The target is a bacterial DUF600 family protein.

Target sequence: MSDIREDKNTLNGMFQELSNVIVPSLPAEWIKIVAGYFIETESKVSHFQLFVLNENDDDYLDLVKESWESDKYDNAIVDAEDVCKKIHEICCKVGDDWSMMTFVVECDGAYNVDYSYEPIKSYDARYLLDWQSSYLA

Starting minibinder: MKRESELLERLEINGIEVFIFLIRGDLFSIKIEVGNNNYRFFFRLSNGLDRKLLRETAREFVRYVERKEERQAEKEAAQ

Folding the sequences together gives this model.
Amino acid sequence: MSDIREDKNTLNGMFQELSNVIVPSLPAEWIKIVAGYFIETESKVSHFQLFVLNENDDDYLDLVKESWESDKYDNAIVDAEDVCKKIHEICCKVGDDWSMMTFVVECDGAYNVDYSYEPIKSYDARYLLDWQSSYLA
Amino acid sequence: MKRESELLERLEINGIEVFIFLIRGDLFSIKIEVGNNNYRFFFRLSNGLDRKLLRETAREFVRYVERKEERQAEKEAAQ
């Protein structure tokens, strides 16, 4: 069985890495990052959503959507998704098989991680809308 | 280094054009155009390319886009 203290230190390092792959791409006025990593229960299809709130904006910027016409955020998105996959693998080794992870970072460096264990169905996109309503208000 | 992508499929779902790209290995992206709005998603298939699962995933994202468009339309009508 893994040492809980060693696994916790490893996870803290991975959350720091997650911030480090996202933040350099952001405009200087960013104030809040909201990232979601989702794993569908049956299909095991996973995907990643990344939103940023900037100081003078009323709404979050959807960075995955913004990558349509520009490759500015593509590396950050791919690298962040890879880090999330590694975090899930580490958690699974200790029996913590969550279906959804939400990572929130504020510009002062404070961060929070929430997990959900409710099954995610492949044909129902409502969970994404519910997630966005909860975290992007 | 700039990521290369390969167009795998072009689909039409409920009158909406969908373009699916292979990014690398088991990582894919999808582009969906609705009117003047553009949507893009990155997703991973656990066993790499699986045609049936790829299309099922595309339909899931189209349903998400349709709901998003409906919410935006309702918001505009209420104002």

All structures and binding effects here are computed rather than measured, so they may be mistaken.

## Trial 1: R63I

R63, on the binder's helix, rests against target Y123 and hydrogen-bonds to its backbone. Assuming the binder acquires R63I, the complex is predicted to be about as stable as before. I63 only grazes Y123, and binder Y64 stops packing against target Q132, so these contacts seem dispensable. The starting design remains the parent sequence.

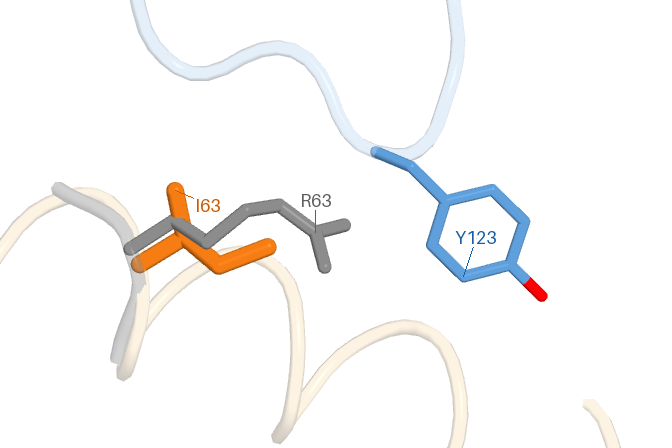
R63I beside target Y123, with the old side chain gray, the new one orange and the target blue. Dashes in these pictures mark polar contacts in a single prediction; the description keeps to bonds found in a majority of the models.

## Trial 2: F61L

Binder F61, also on the helix, packs against target H47. Set against the parent sequence, the F61L variant is predicted to bind far more weakly. It has no reliable placement on the target. Leucine is still hydrophobic, so the ring's size or flat face probably matters.

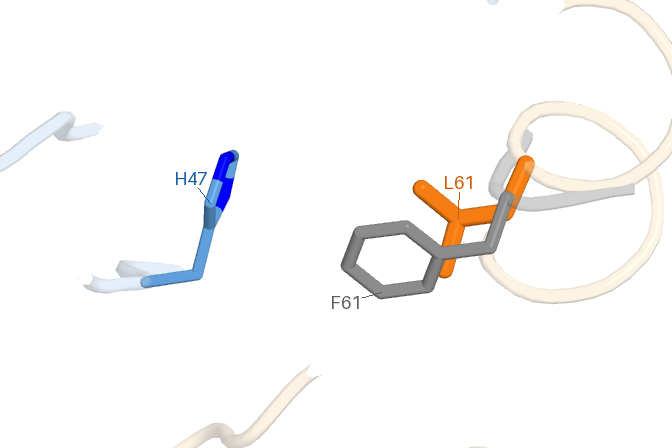
F61L near target H47, overlaid on the parent's pose.

## Trial 3: L45W

L45, on the binder's fourth strand, touches target V45. Compared with the parent sequence, L45W produces much looser predicted binding. Yet the tryptophan reaches target S43, K44 and V45, while binder E60 and F61 pick up target D124 and L128, respectively. These added contacts don't explain the loss, though the bulky ring may fit awkwardly.

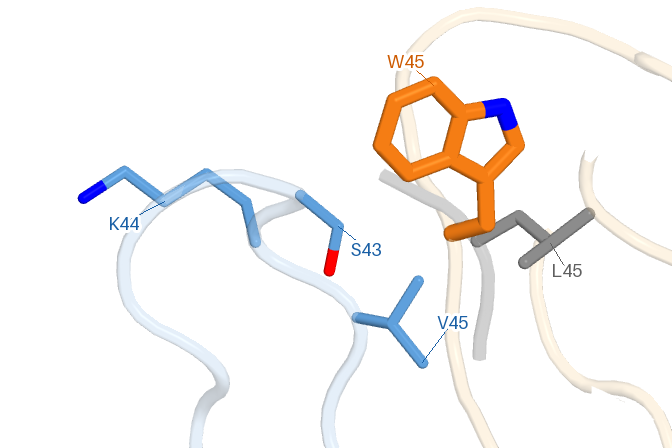
L45W with target S43, K44 and V45.

## Trial 4: F43H+T57W+R67N

Binder F43, on the fourth strand, lies against target V45 and H47. On the helix, T57 grazes target V45, and R67 touches target L129 near the like-charged R126. With all three substitutions, the complex is expected to be far less stable. No convincing binding mode emerges. A more polar ring at 43 or crowding at 57 could be responsible, but the effects can't be separated.

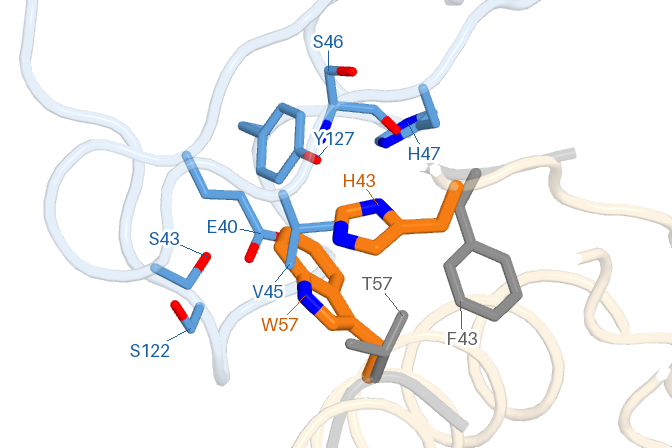
F43H and T57W overlaid on the parent's pose, with target residues including V45, H47 and Y127.

## Trial 5: M1Q

M1, at the binder's N-terminus, only brushes target N75. The M1Q variant and the parent sequence are predicted to bind about equally. The glutamine finds no consistent partner, which suggests this side chain contributes little.

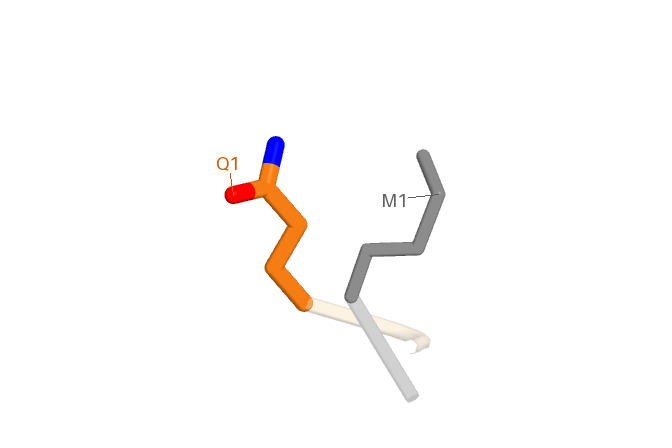
M1Q, with no target residue near enough to draw.

## Trial 6: R40L

R40, on the binder's fourth strand, packs against target V64, S67 and W68, hydrogen-bonds to S67 and forms a salt bridge with D74. R40L gives far looser modelled binding than the parent sequence. The variant can't be placed with confidence, plausibly because leucine supplies neither arginine's charge nor its side-chain hydrogen bonds.

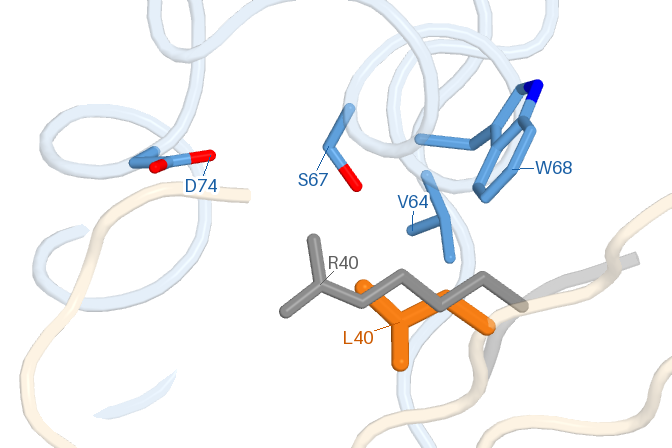
R40L with target V64, S67, W68 and D74.

## Trial 7: R44L

On the same strand, binder R44 pairs its backbone with target S46, forms salt bridges with E81 and D82 and leans on K85. If the binder takes on R44L, the predicted complex is much less stable. No dependable pose remains. Leucine could still pair through its backbone, so the missing positive charge is the likelier cause.

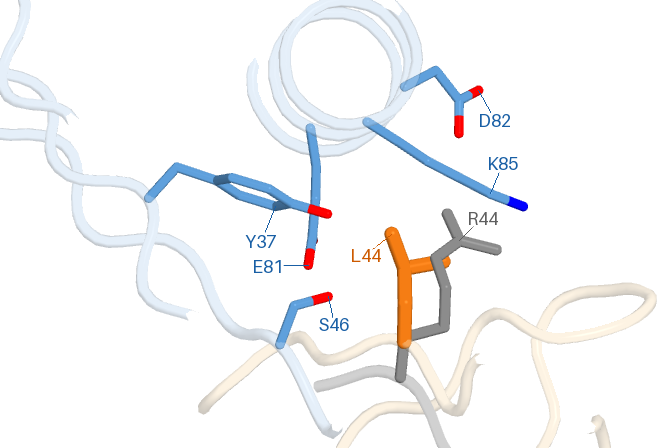
R44L among target Y37, S46, E81, D82 and K85.

## Trial 8: R44N

Here binder R44, the partner of target E81 and D82, becomes a small polar residue. Versus the parent sequence, the R44N variant is predicted to bind far more weakly. Its placement is again uncertain. Taken with R44L, this suggests that the acidic patch needs a long, positive side chain and that polarity alone isn't enough.

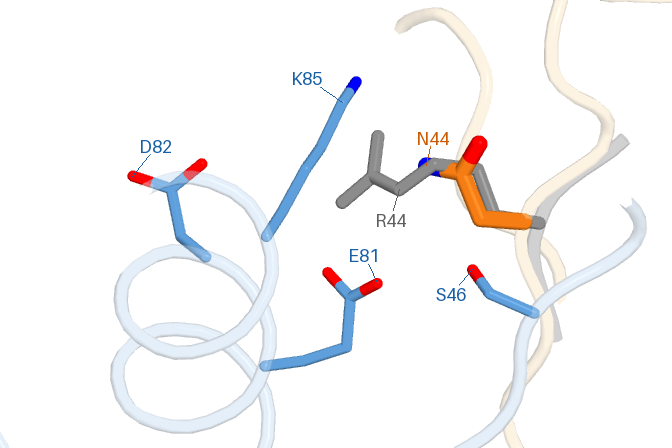
R44N with target S46, E81, D82 and K85.

## Trial 9: F42N

F42, on the binder's fourth strand, covers a hydrophobic patch of target V64, I77 and V78. Relative to the parent sequence, F42N produces much looser computed binding. There is no well-defined complex, and a small amide is presumably a poor match for those aliphatic side chains.

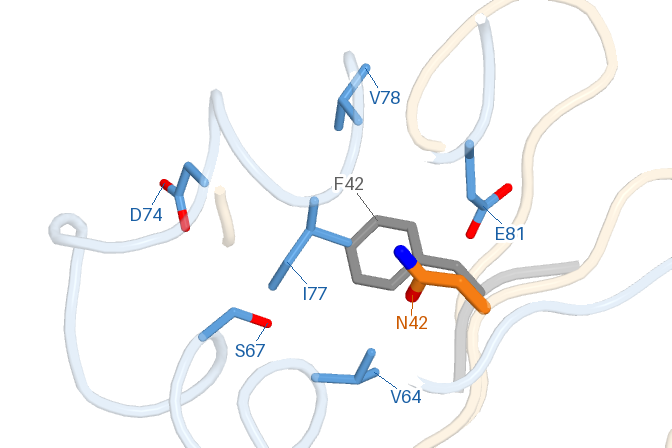
F42N with target residues including V64, I77 and V78.

## Trial 10: E60D

Binder E60, on the helix, touches target S122 and sits near another acid, target E40. Assuming the binder acquires E60D, predicted stability stays about the same. D60 now touches target Y123, and binder R63 and R67 reach target D124, while binder Y64 loses its packing with target Q132. The charge near E40 persists, which may be why little changes.

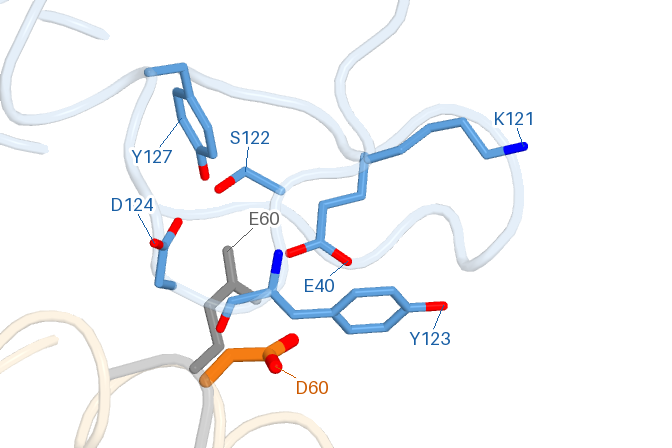
E60D with target residues including E40, S122, Y123 and D124.

## Trial 11: E60P+Y64W+R71N

All three sit on the binder's helix. E60 touches target S122, Y64 nestles among target A125, L128, L129 and Q132, and R71 contacts target L129 and S133. This variant is predicted to bind far more weakly than the parent sequence. It yields no trustworthy pose. Proline may disrupt the helix, or tryptophan may overfill the tyrosine's site, but neither is tested alone.

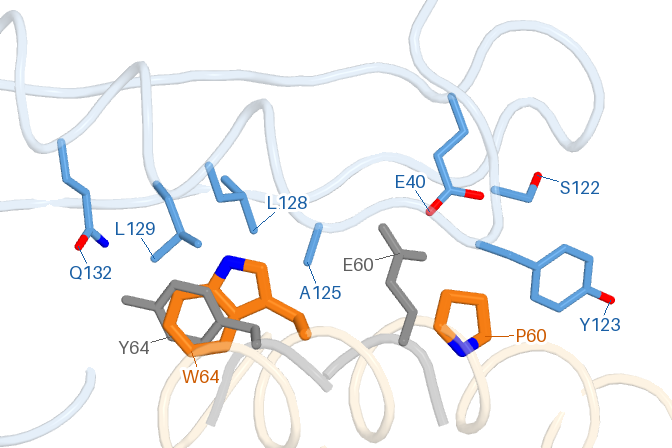
Y64W and E60P with target residues including S122, A125, L128, L129 and Q132.

## Trial 12: E33Q

E33, on the binder's third strand, lies against target W68. Compared with the parent sequence, E33Q produces tighter predicted binding. Q33 touches the same tryptophan, so the contacts don't explain the gain. Perhaps a neutral amide costs less to shield from water beside the ring than a carboxylate does. E33Q joins the parent sequence.

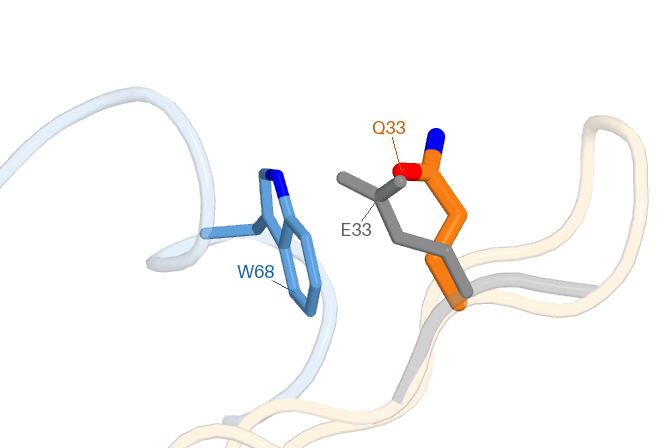
E33Q beside target W68.

## Trial 13: F43E

Binder F43 sits on the fourth strand against target V45 and H47. With F43E, the complex is expected to be far less stable. No clear binding mode survives. A carboxylate probably suits this partly nonpolar spot badly, in keeping with the earlier combination containing F43H, though the ring might also support the binder's own fold.

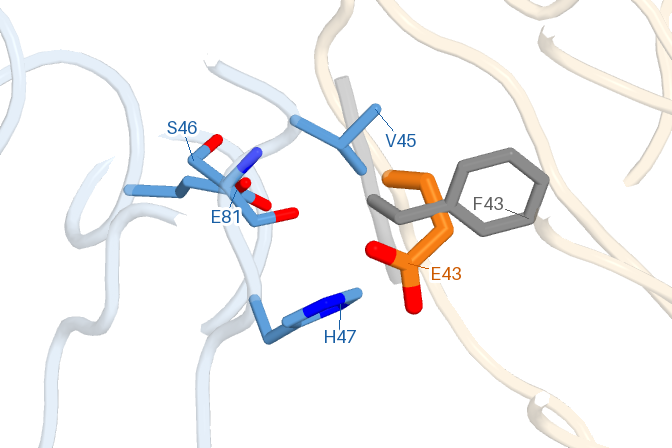
F43E with target V45, S46, H47 and E81.

## Trial 14: F41W+L45N+E60D

On the binder's fourth strand, F41 skims target Q49 and V64, and L45 touches target V45. Helix residue E60 lies by target S122. Against the parent sequence, this variant is predicted to bind much more weakly. Its position on the target is unresolved. E60D alone made little difference, so suspicion falls on the larger ring at 41, the polar residue at 45, or both.

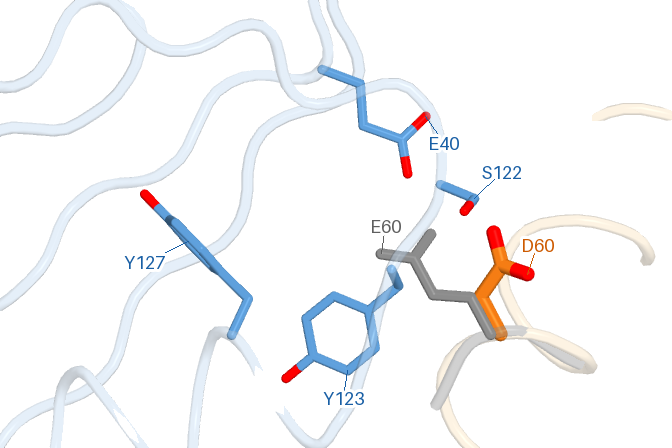
E60D with target E40, S122, Y123 and Y127.

## Trial 15: T57I

T57, on the binder's helix, makes only glancing contact with target V45. T57I produces far tighter predicted binding than the parent sequence. I57 packs against target Y123, and the fourth strand engages differently: binder F41 meets target H47, the F42 backbone hydrogen-bonds to that histidine, and binder S46, just past the strand, pairs backbones with target K44. Binder F43 leaves target V45, and binder E60 moves away from target S122 and the like-charged E40.

Replacing a hydroxyl with modest hydrophobic bulk seems to seat both helix and strand better, whereas the tryptophan in trial 4 may have been too large. T57I is carried forward with E33Q.

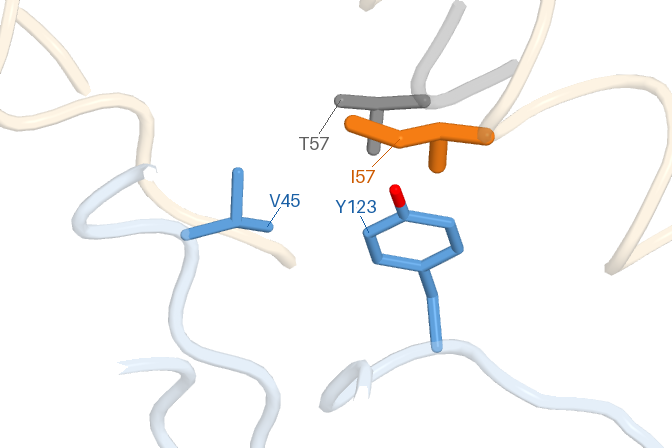
T57I with target V45 and Y123.

## Trial 16: R63I

In the updated parent sequence, helix residue R63 hardly reaches target A125. If the binder now acquires R63I, the modelled complex is about as stable as before. I63 packs against A125, while binder R40 loses its hydrogen bond to the target S67 backbone. Position 63 again appears tolerant, and the substitution isn't kept.

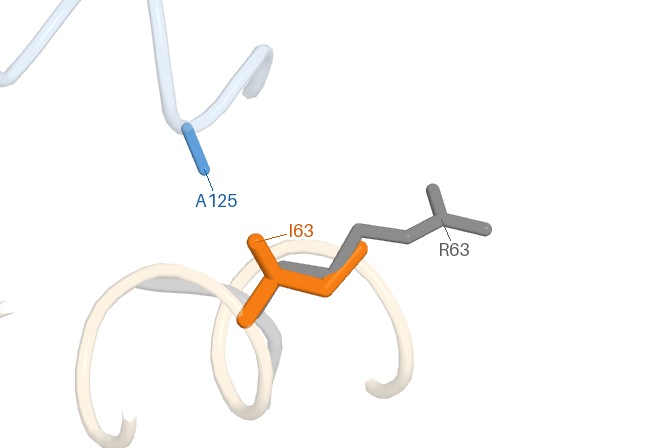
R63I beside target A125.

## Trial 17: R3L+F42L+S46E

Binder loop residue R3 now forms a salt bridge with target D74, strand residue F42 covers target V64, I77 and V78, and loop residue S46 pairs with the target K44 backbone. The variant is predicted to bind more tightly than the parent sequence.

L3 packs against target D74 and reaches it with a backbone hydrogen bond. L42 keeps the hydrogen bond to target H47, adds backbone pairing with F48 and now packs against F48 and E81. E46 keeps its pairing with target K44 and also rests on it. Binder R40 trades a hydrogen bond with target S67 for one to the V64 backbone, and binder Q33 leaves target W68. Binder R67 comes near the like-charged target R126. Longer strand pairing may explain the gain, but no single substitution can take the credit. All three are kept.

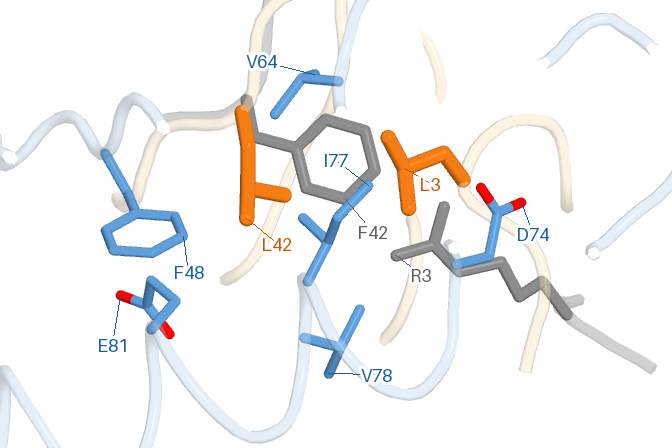
F42L and R3L with target F48, V64, D74, I77, V78 and E81.

## What this target wants

The best design carries R3L+E33Q+F42L+S46E+T57I and is predicted to bind far better than the starting one.

Final sequence: MKLESELLERLEINGIEVFIFLIRGDLFSIKIQVGNNNYRFLFRLENGLDRKLLREIAREFVRYVERKEERQAEKEAAQ

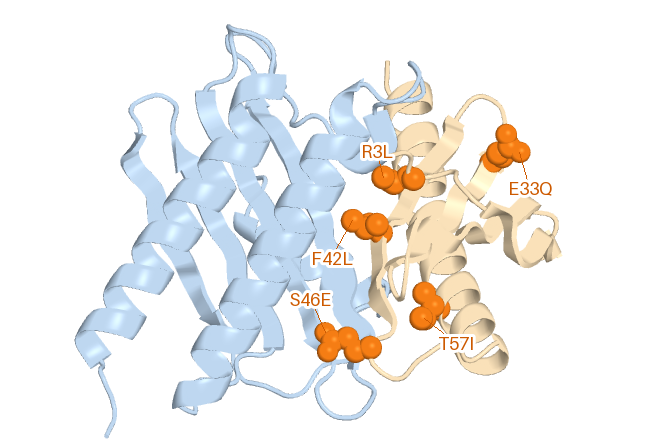
The final complex, with the target pale blue, the binder pale orange and the changed side chains as orange spheres.

The predictions favor a binder strand that pairs with the target's K44, S46 and F48 backbone through binder positions 46, 44 and 42. They favor arginine at 40 and 44, facing target D74 and E81/D82 respectively. Nearby, they favor hydrophobic side chains: leucine or phenylalanine at 42, leucine at 45 and phenylalanine at 43, although the role of 43 in the final complex may be indirect.

On the binder's helix, the clearest predicted gain comes from isoleucine at 57, which ends up against target V45 and Y123. Phenylalanine is preferred at 61, against target H47. Binder Y64 covers target A125, L128, L129 and Q132, though it is never varied alone. On the third strand, neutral glutamine is favored over glutamate at 33, while the single substitutions at binder positions 1, 60 and 63 change little.

The predictions argue against removing either strand arginine, making 42 or 43 polar, enlarging 45 to tryptophan or trading the ring at 61 for leucine.